# Reading a minibinder's interface with a putative pre-16S rRNA nuclease

The surface this binder covers combines a short strand, helical segments and a connecting loop, with nonpolar side chains set among charged and polar ones. It belongs to a putative pre-16S rRNA nuclease from the Parcubacteria group, and the sequence shown may be a single domain. The minibinder has 75 residues and three helices.

Target: MKVLAIDYGAKRVGLAIGDSETNLALPHGVLADMNDDELVNRLKEIIIEEEIDIIIVGEPVTLMGHASEQTQKSREFAQFLEKYLTVPVKLFDERLTSRRADAATLGATMPTRNRDELAAMFLLQDYLDKQKSNNF

Starting binder: GEPLTEKERQVKRGAREYYKYWKKEFPDLSPEELKETVEKTIRLNFPGIYEGVSEEQYKRYKRIVEEEIERLQNQ

Modelled complex:
Amino acid sequence: MKVLAIDYGAKRVGLAIGDSETNLALPHGVLADMNDDELVNRLKEIIIEEEIDIIIVGEPVTLMGHASEQTQKSREFAQFLEKYLTVPVKLFDERLTSRRADAATLGATMPTRNRDELAAMFLLQDYLDKQKSNNF
Amino acid sequence: GEPLTEKERQVKRGAREYYKYWKKEFPDLSPEELKETVEKTIRLNFPGIYEGVSEEQYKRYKRIVEEEIERLQNQ
């Protein structure tokens, strides 16, 4: 099963792709400076090219579990994608994922043009790991 | 030695795929910089293989990653 993870942001969207058979997430670039129609069209192309079966969208909640403005934007984005894309779209908790991407960039130790695709990779790896443990 | 566990195979595959990704995206990295970047990617994606494991398990994961990177650098 091929999974596309999206770290949603207002101006940039980080992407990662993984496979439940290999259980590995890899960064897959950043989509930037796109309106909604351009973004959907690019995602449709990726879904076909990479044979994506499901999309996960990060859901940033506070440590107390409260919804923020960014949480609501991510939920609305997921609903928008569900309306126009042909694959299922799920929200997935990203409370720890942003910290790992921040740690990587703050350490000045990873070459990166954009932390968003790293965040998407960490989000996807957590998702794949949880799906694996749920299968016993 | 024993056959690789499923997690060890995942880590080995990860080393190979992260190496390919970083070399493609940043072709000017020195071999040492590329190795360090791949190793760090492994630590961040698989934190459980470095925390709470025995020293022997840690050394085994480290060896698997280092050997795969060396193999790819000698291609």

Every structure and effect here is computed, and none comes from a binding measurement. Each candidate carries one or more swaps in the binder and is compared with the reference, the best design up to that point.

## The loop after helix 1 and its flanking helices

Problem: How would L29K change the binder's engagement with the target?

Solution: Predicted engagement is about the same. Binder position 29 lies in the loop after helix 1, where neither leucine nor lysine keeps a steady hold on the target. The added charge seems to have no partner, and the starting design remains the reference.

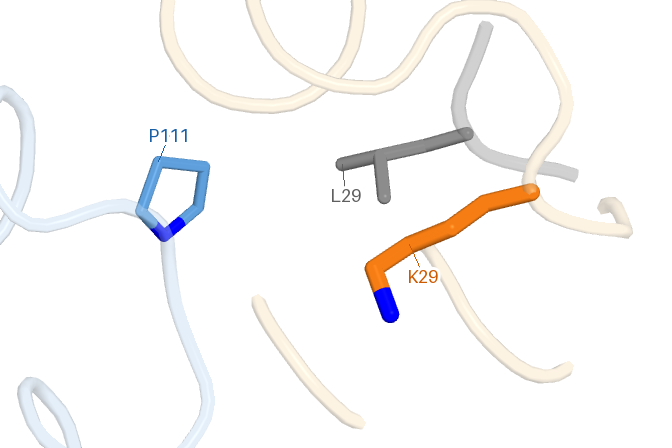
L29K near target P111, with the old side chain in gray, the new one in orange and the target residue in blue. Each close-up shows one of several predicted models, with close polar atoms joined by dashes; only those that persist from model to model count as bonds in the text.

Problem: What does E25W do to affinity for the target?

Solution: Predicted affinity hardly moves. At the end of helix 1, binder E25 makes a salt bridge and a backbone hydrogen bond with target R113. Tryptophan gives up both and rests against that arginine, so the new packing may offset the lost polar contacts. The swap is not kept.

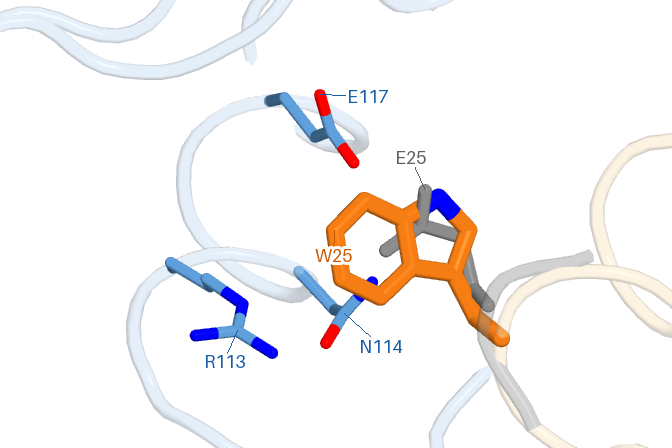
E25W with target R113, N114 and E117, the old binder superimposed on the new pose.

Problem: What happens to binding if we go with N45I?

Solution: It is predicted to improve. In helix 2, both asparagine and isoleucine lie against target F122 and Q125, but a hydrocarbon side chain probably suits the phenylalanine ring better than an amide does. The pose also shifts. Binder Y18 gains a hydrogen bond to the backbone of target A25, and binder W22 and T41 reach target L106, while a few other contacts lapse. This candidate becomes the reference.

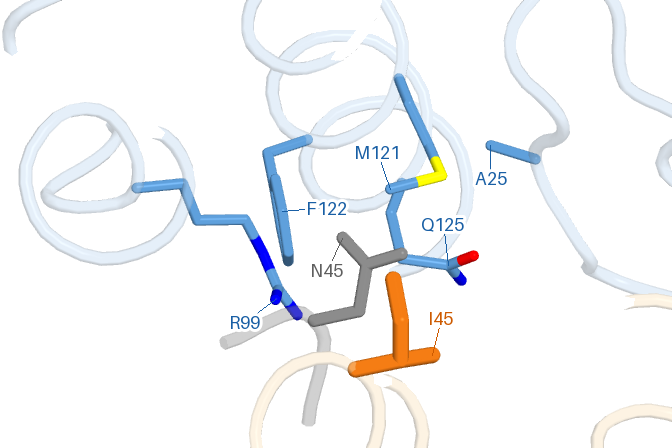
N45I with target A25, R99, M121, F122 and Q125.

Problem: What is the effect of Y21M on binding?

Solution: Negative, and the predicted loss is large. Binder Y21, in helix 1, leans on target P27 and hydrogen-bonds to target E117. Methionine still touches the proline but has neither a flat ring nor a hydroxyl, and the loss of either could contribute. Y21 stays.

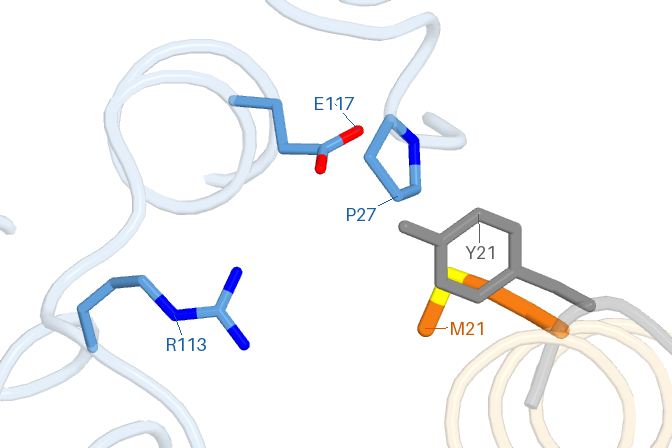
Y21M with target P27, R113 and E117.

## Helix 1 beside the target's strand

Problem: How would R13S alter engagement with the target?

Solution: The model leaves it roughly unchanged. Binder R13 lies across target T22 and L24, whereas the short serine only grazes L24. Binder Y21 meanwhile gains contacts with target N114 and E117. Either these compensate or the arginine contributes little, and the reference stands.

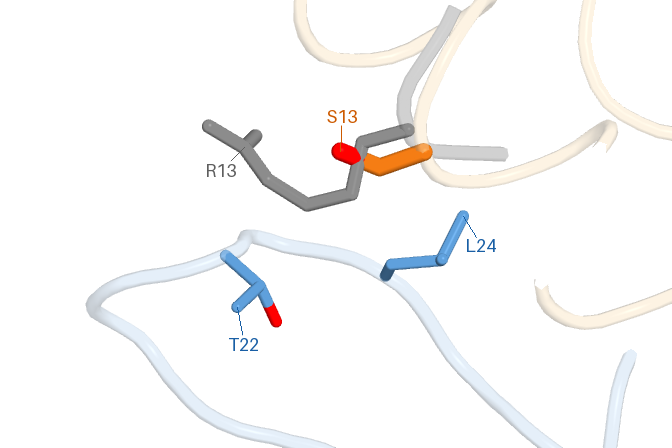
R13S with target T22 and L24.

Problem: And what does R13H do to affinity?

Solution: Computed affinity stays about level. Histidine preserves the contacts with target T22 and L24. Elsewhere, binder Y21 gains contacts while binder W22, T41 and L44 lose touch with target L106. Three quite different side chains fare alike at position 13, which suggests a tolerant site. R13 is retained.

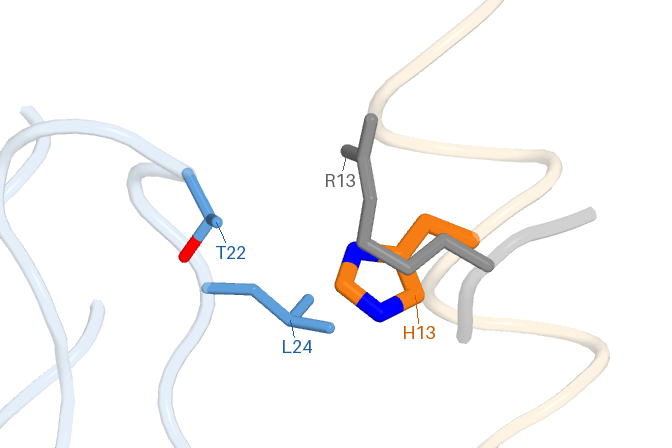
R13H with target T22 and L24.

Problem: What happens to binding with Q10H?

Solution: Very little, by prediction. Binder Q10 hydrogen-bonds to the backbone of target N23, and histidine replaces that bond with packing against target N23 and F136, perhaps an even trade. The bond from binder Y21 to target E117 also disappears, so that bond alone may not explain the cost of Y21M. The reference is unchanged.

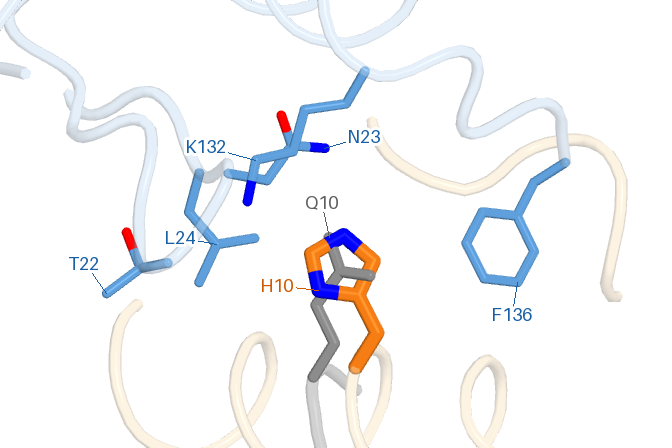
Q10H with target T22, N23, L24, K132 and F136.

## The facing sides of helices 1 and 2

Problem: What is the effect of I45D on binding?

Solution: Negative, by a wide predicted margin. Binder I45 sits against target F122 and Q125, but with aspartate there the model finds no reliable placement for the binder. A likely reason is the cost of stripping water from a carboxylate beside a nonpolar ring. I45 stays.

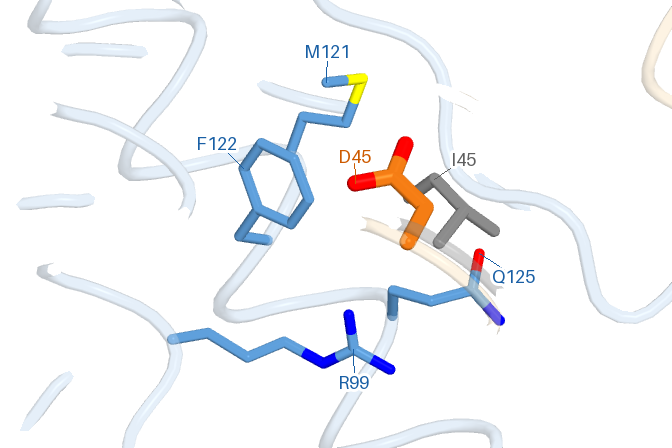
I45D superimposed on the earlier design's pose, with target R99, M121, F122 and Q125.

Problem: How would Y18N/W22M change engagement with the target?

Solution: Predicted engagement weakens sharply. In helix 1, binder Y18 covers target L24, L26 and M121 and bonds to the A25 backbone, while binder W22 covers target L106, M110 and L118. With both rings gone, no dependable pose emerges. Lost nonpolar coverage is a plausible cause, though the blame cannot be divided between the swaps. Neither is kept.

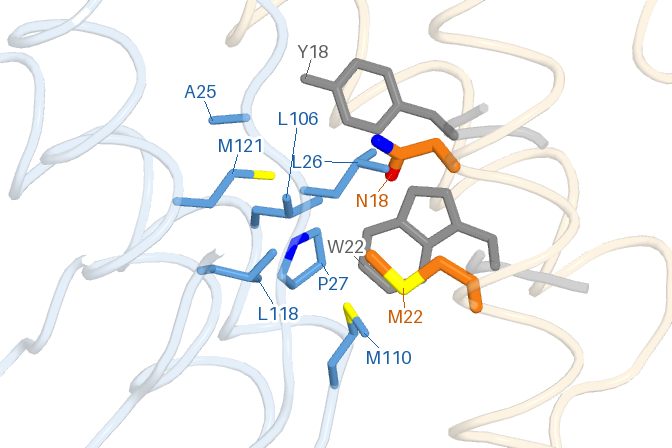
Y18N/W22M with target A25, L26, P27, L106, M110, L118 and M121.

## Around the target's M110 loop, and the binder's helix 3

Problem: What does L29K/L72V do to affinity?

Solution: It raises predicted affinity. Binder L29 only brushes target M110 in the reference, and K29 makes no lasting contact. Position 72, in helix 3, makes none with either leucine or valine. Elsewhere, binder Y21 settles against target E117 and binder E25 hydrogen-bonds to target N114.

The swapped residues' own contacts do not explain the gain. L29K alone is neutral in the starting design, but that background differs and L72V is never tested alone, so neither earns the credit. Both enter the reference.

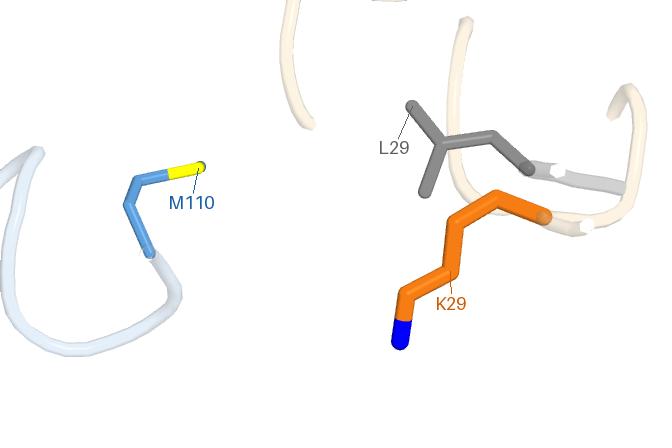
The L29K swap of this pair, with target M110.

Problem: What happens to binding if we go with W22Y?

Solution: The model expects it to improve. Binder W22 touches target L106, M110 and L118, while tyrosine keeps only M110. However, binder F26 now reaches target N114, and the backbone of binder I45 hydrogen-bonds to target R99. The smaller ring may let the rest of the interface seat better. This candidate becomes the reference.

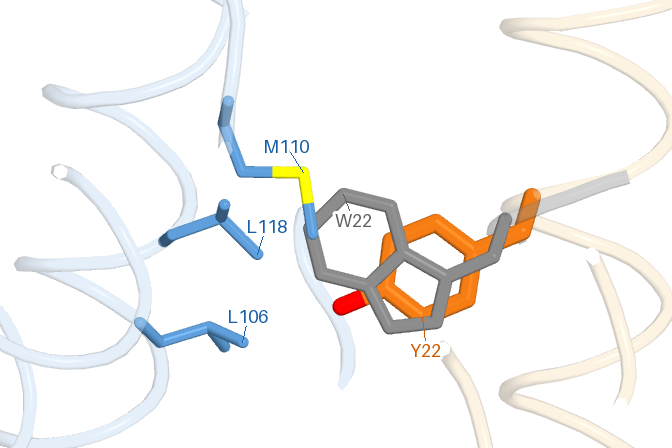
W22Y with target L106, M110 and L118.

## Helix 2 and the edges of the interface

Problem: How does E17R/L44F affect binding?

Solution: Negatively, in the prediction. At binder position 17 in helix 1, arginine touches target L24 and L26 just as glutamate does, although the charge is reversed. In helix 2, F44 keeps the leucine's contacts with target T105, L106 and F122 and adds D102, but loses its backbone hydrogen bond to target R99. Either the bulkier ring or the charge reversal could be responsible, and both swaps are dropped.

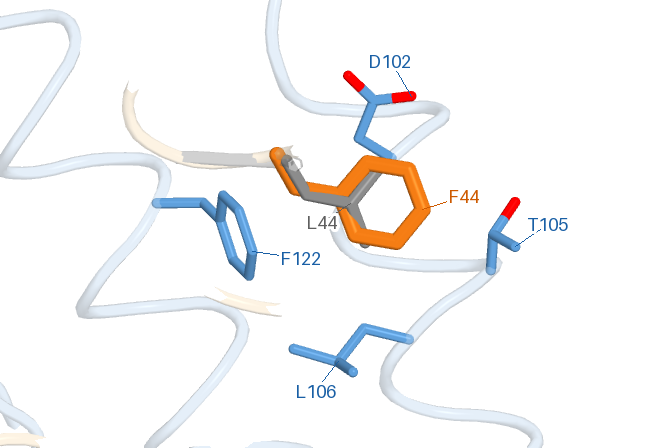
The L44F swap of this pair, with target D102, T105, L106 and F122.

Problem: How would I45P change the binder's engagement?

Solution: It is expected to weaken. Binder I45 now nestles against target M121, F122 and Q125, with its backbone bonded to target R99. Proline holds none of these contacts steadily, and neighboring binder L44 loses its own bond to R99. Proline lacks the amide hydrogen that a helix normally uses, so it may distort helix 2. The reference stands.

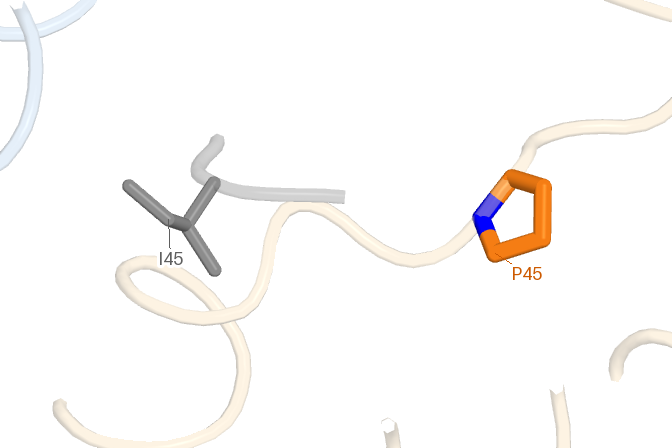
I45P with the old binder superimposed on the new pose and no target residue near enough to draw.

Problem: What does Q10E do to affinity for the target?

Solution: It leaves predicted affinity much as it is. Glutamate at binder position 10 still touches target N23, but exchanges the hydrogen bond to its backbone for a salt bridge with target K132. Like Q10H, this looks like one modest contact traded for another. Q10 stays.

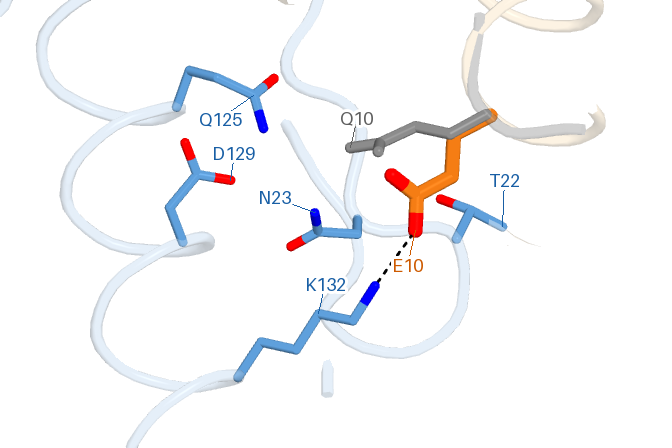
Q10E with target T22, N23, Q125, D129 and K132.

Problem: What happens to binding with I45N?

Solution: Modelled binding gets much weaker. Restoring the starting asparagine keeps contact with target F122 and Q125 but loses M121 and the backbone bond to R99. Binder Y18 also loses its bond to target A25, and binder T41 leaves target L106, undoing two contacts that arrive with N45I. Isoleucine seems to help position both helices, and it is retained.

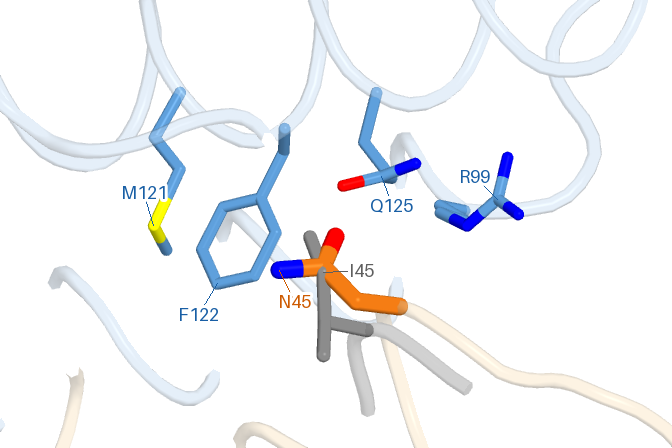
I45N with target R99, M121, F122 and Q125.

Problem: What is the effect of K40H/T41L?

Solution: Negative, as computed. In helix 2, binder K40 touches target L106 and T109, while histidine keeps only L106. Binder T41 touches target L106, and leucine extends to M121 and F122 as well. Yet binder Y18 loses target L24 while gaining P27, and binder Y21 loses its bond to target N114. Extra bulk may nudge helix 1 aside, but neither swap is tested separately. The pair is dropped.

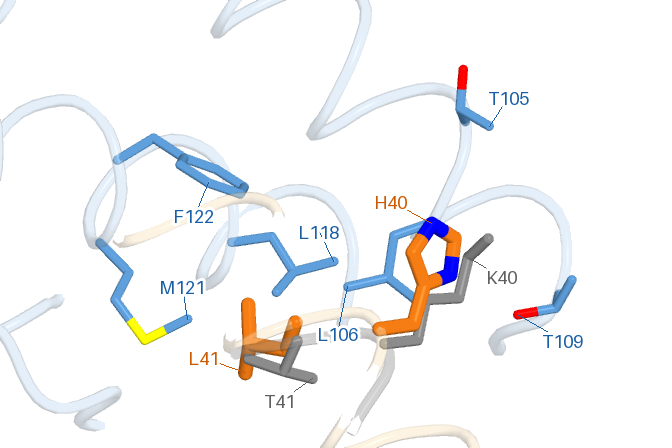
K40H/T41L with target T105, L106, T109, L118, M121 and F122.

Problem: How would F26N change engagement with the target?

Solution: Predicted engagement weakens. From the loop after helix 1, binder F26 covers target M110, P111 and N114. Asparagine only skims the first two, and binder L44 also loses target T105 and L106. A small polar amide is probably a poor substitute for a ring against methionine and proline. F26 stays.

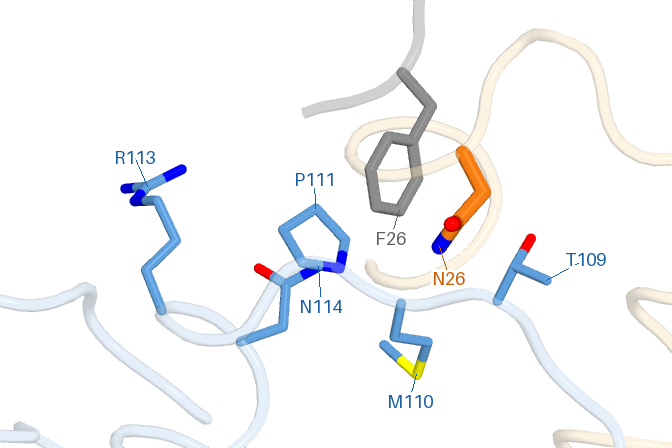
F26N with target T109, M110, P111, R113 and N114.

## What the target wants from a binder

The best design carries W22Y/L29K/N45I/L72V. It is predicted to bind far better than the starting design, and its interface is modelled with confidence.

Final binder: GEPLTEKERQVKRGAREYYKYYKKEFPDKSPEELKETVEKTIRLIFPGIYEGVSEEQYKRYKRIVEEEIERVQNQ

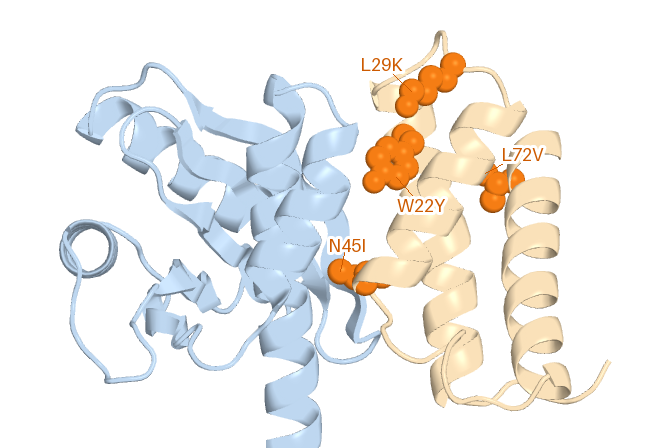
The whole final complex, with the target in pale blue, the binder in pale orange and side chains that differ from the start as orange spheres.

The predictions favor isoleucine at binder position 45, against target M121, F122 and Q125, with the backbones of binder residues 44 and 45 bonded to target R99. They also favor a run of aromatic binder residues: Y21 by target P27, N114 and E117, tyrosine over tryptophan at position 22 by target M110, and F26 over target M110 and P111. Binder Y18, on target L24, L26 and M121, probably belongs with them, though it is only swapped as part of a pair.

Binder positions 10, 13 and 25 appear tolerant of the alternatives tried. K29 and V72 help as a pair, for reasons the contacts leave unclear.

The predictions argue against asparagine, aspartate or proline at binder position 45, and against removing the rings at 21, at 26, or at 18 and 22 together. Larger side chains at 41 and 44 call for caution, since each reaches more of the target within a pair of swaps that fares worse. On this surface, the fit of the whole binder appears to matter more than how much any one side chain touches.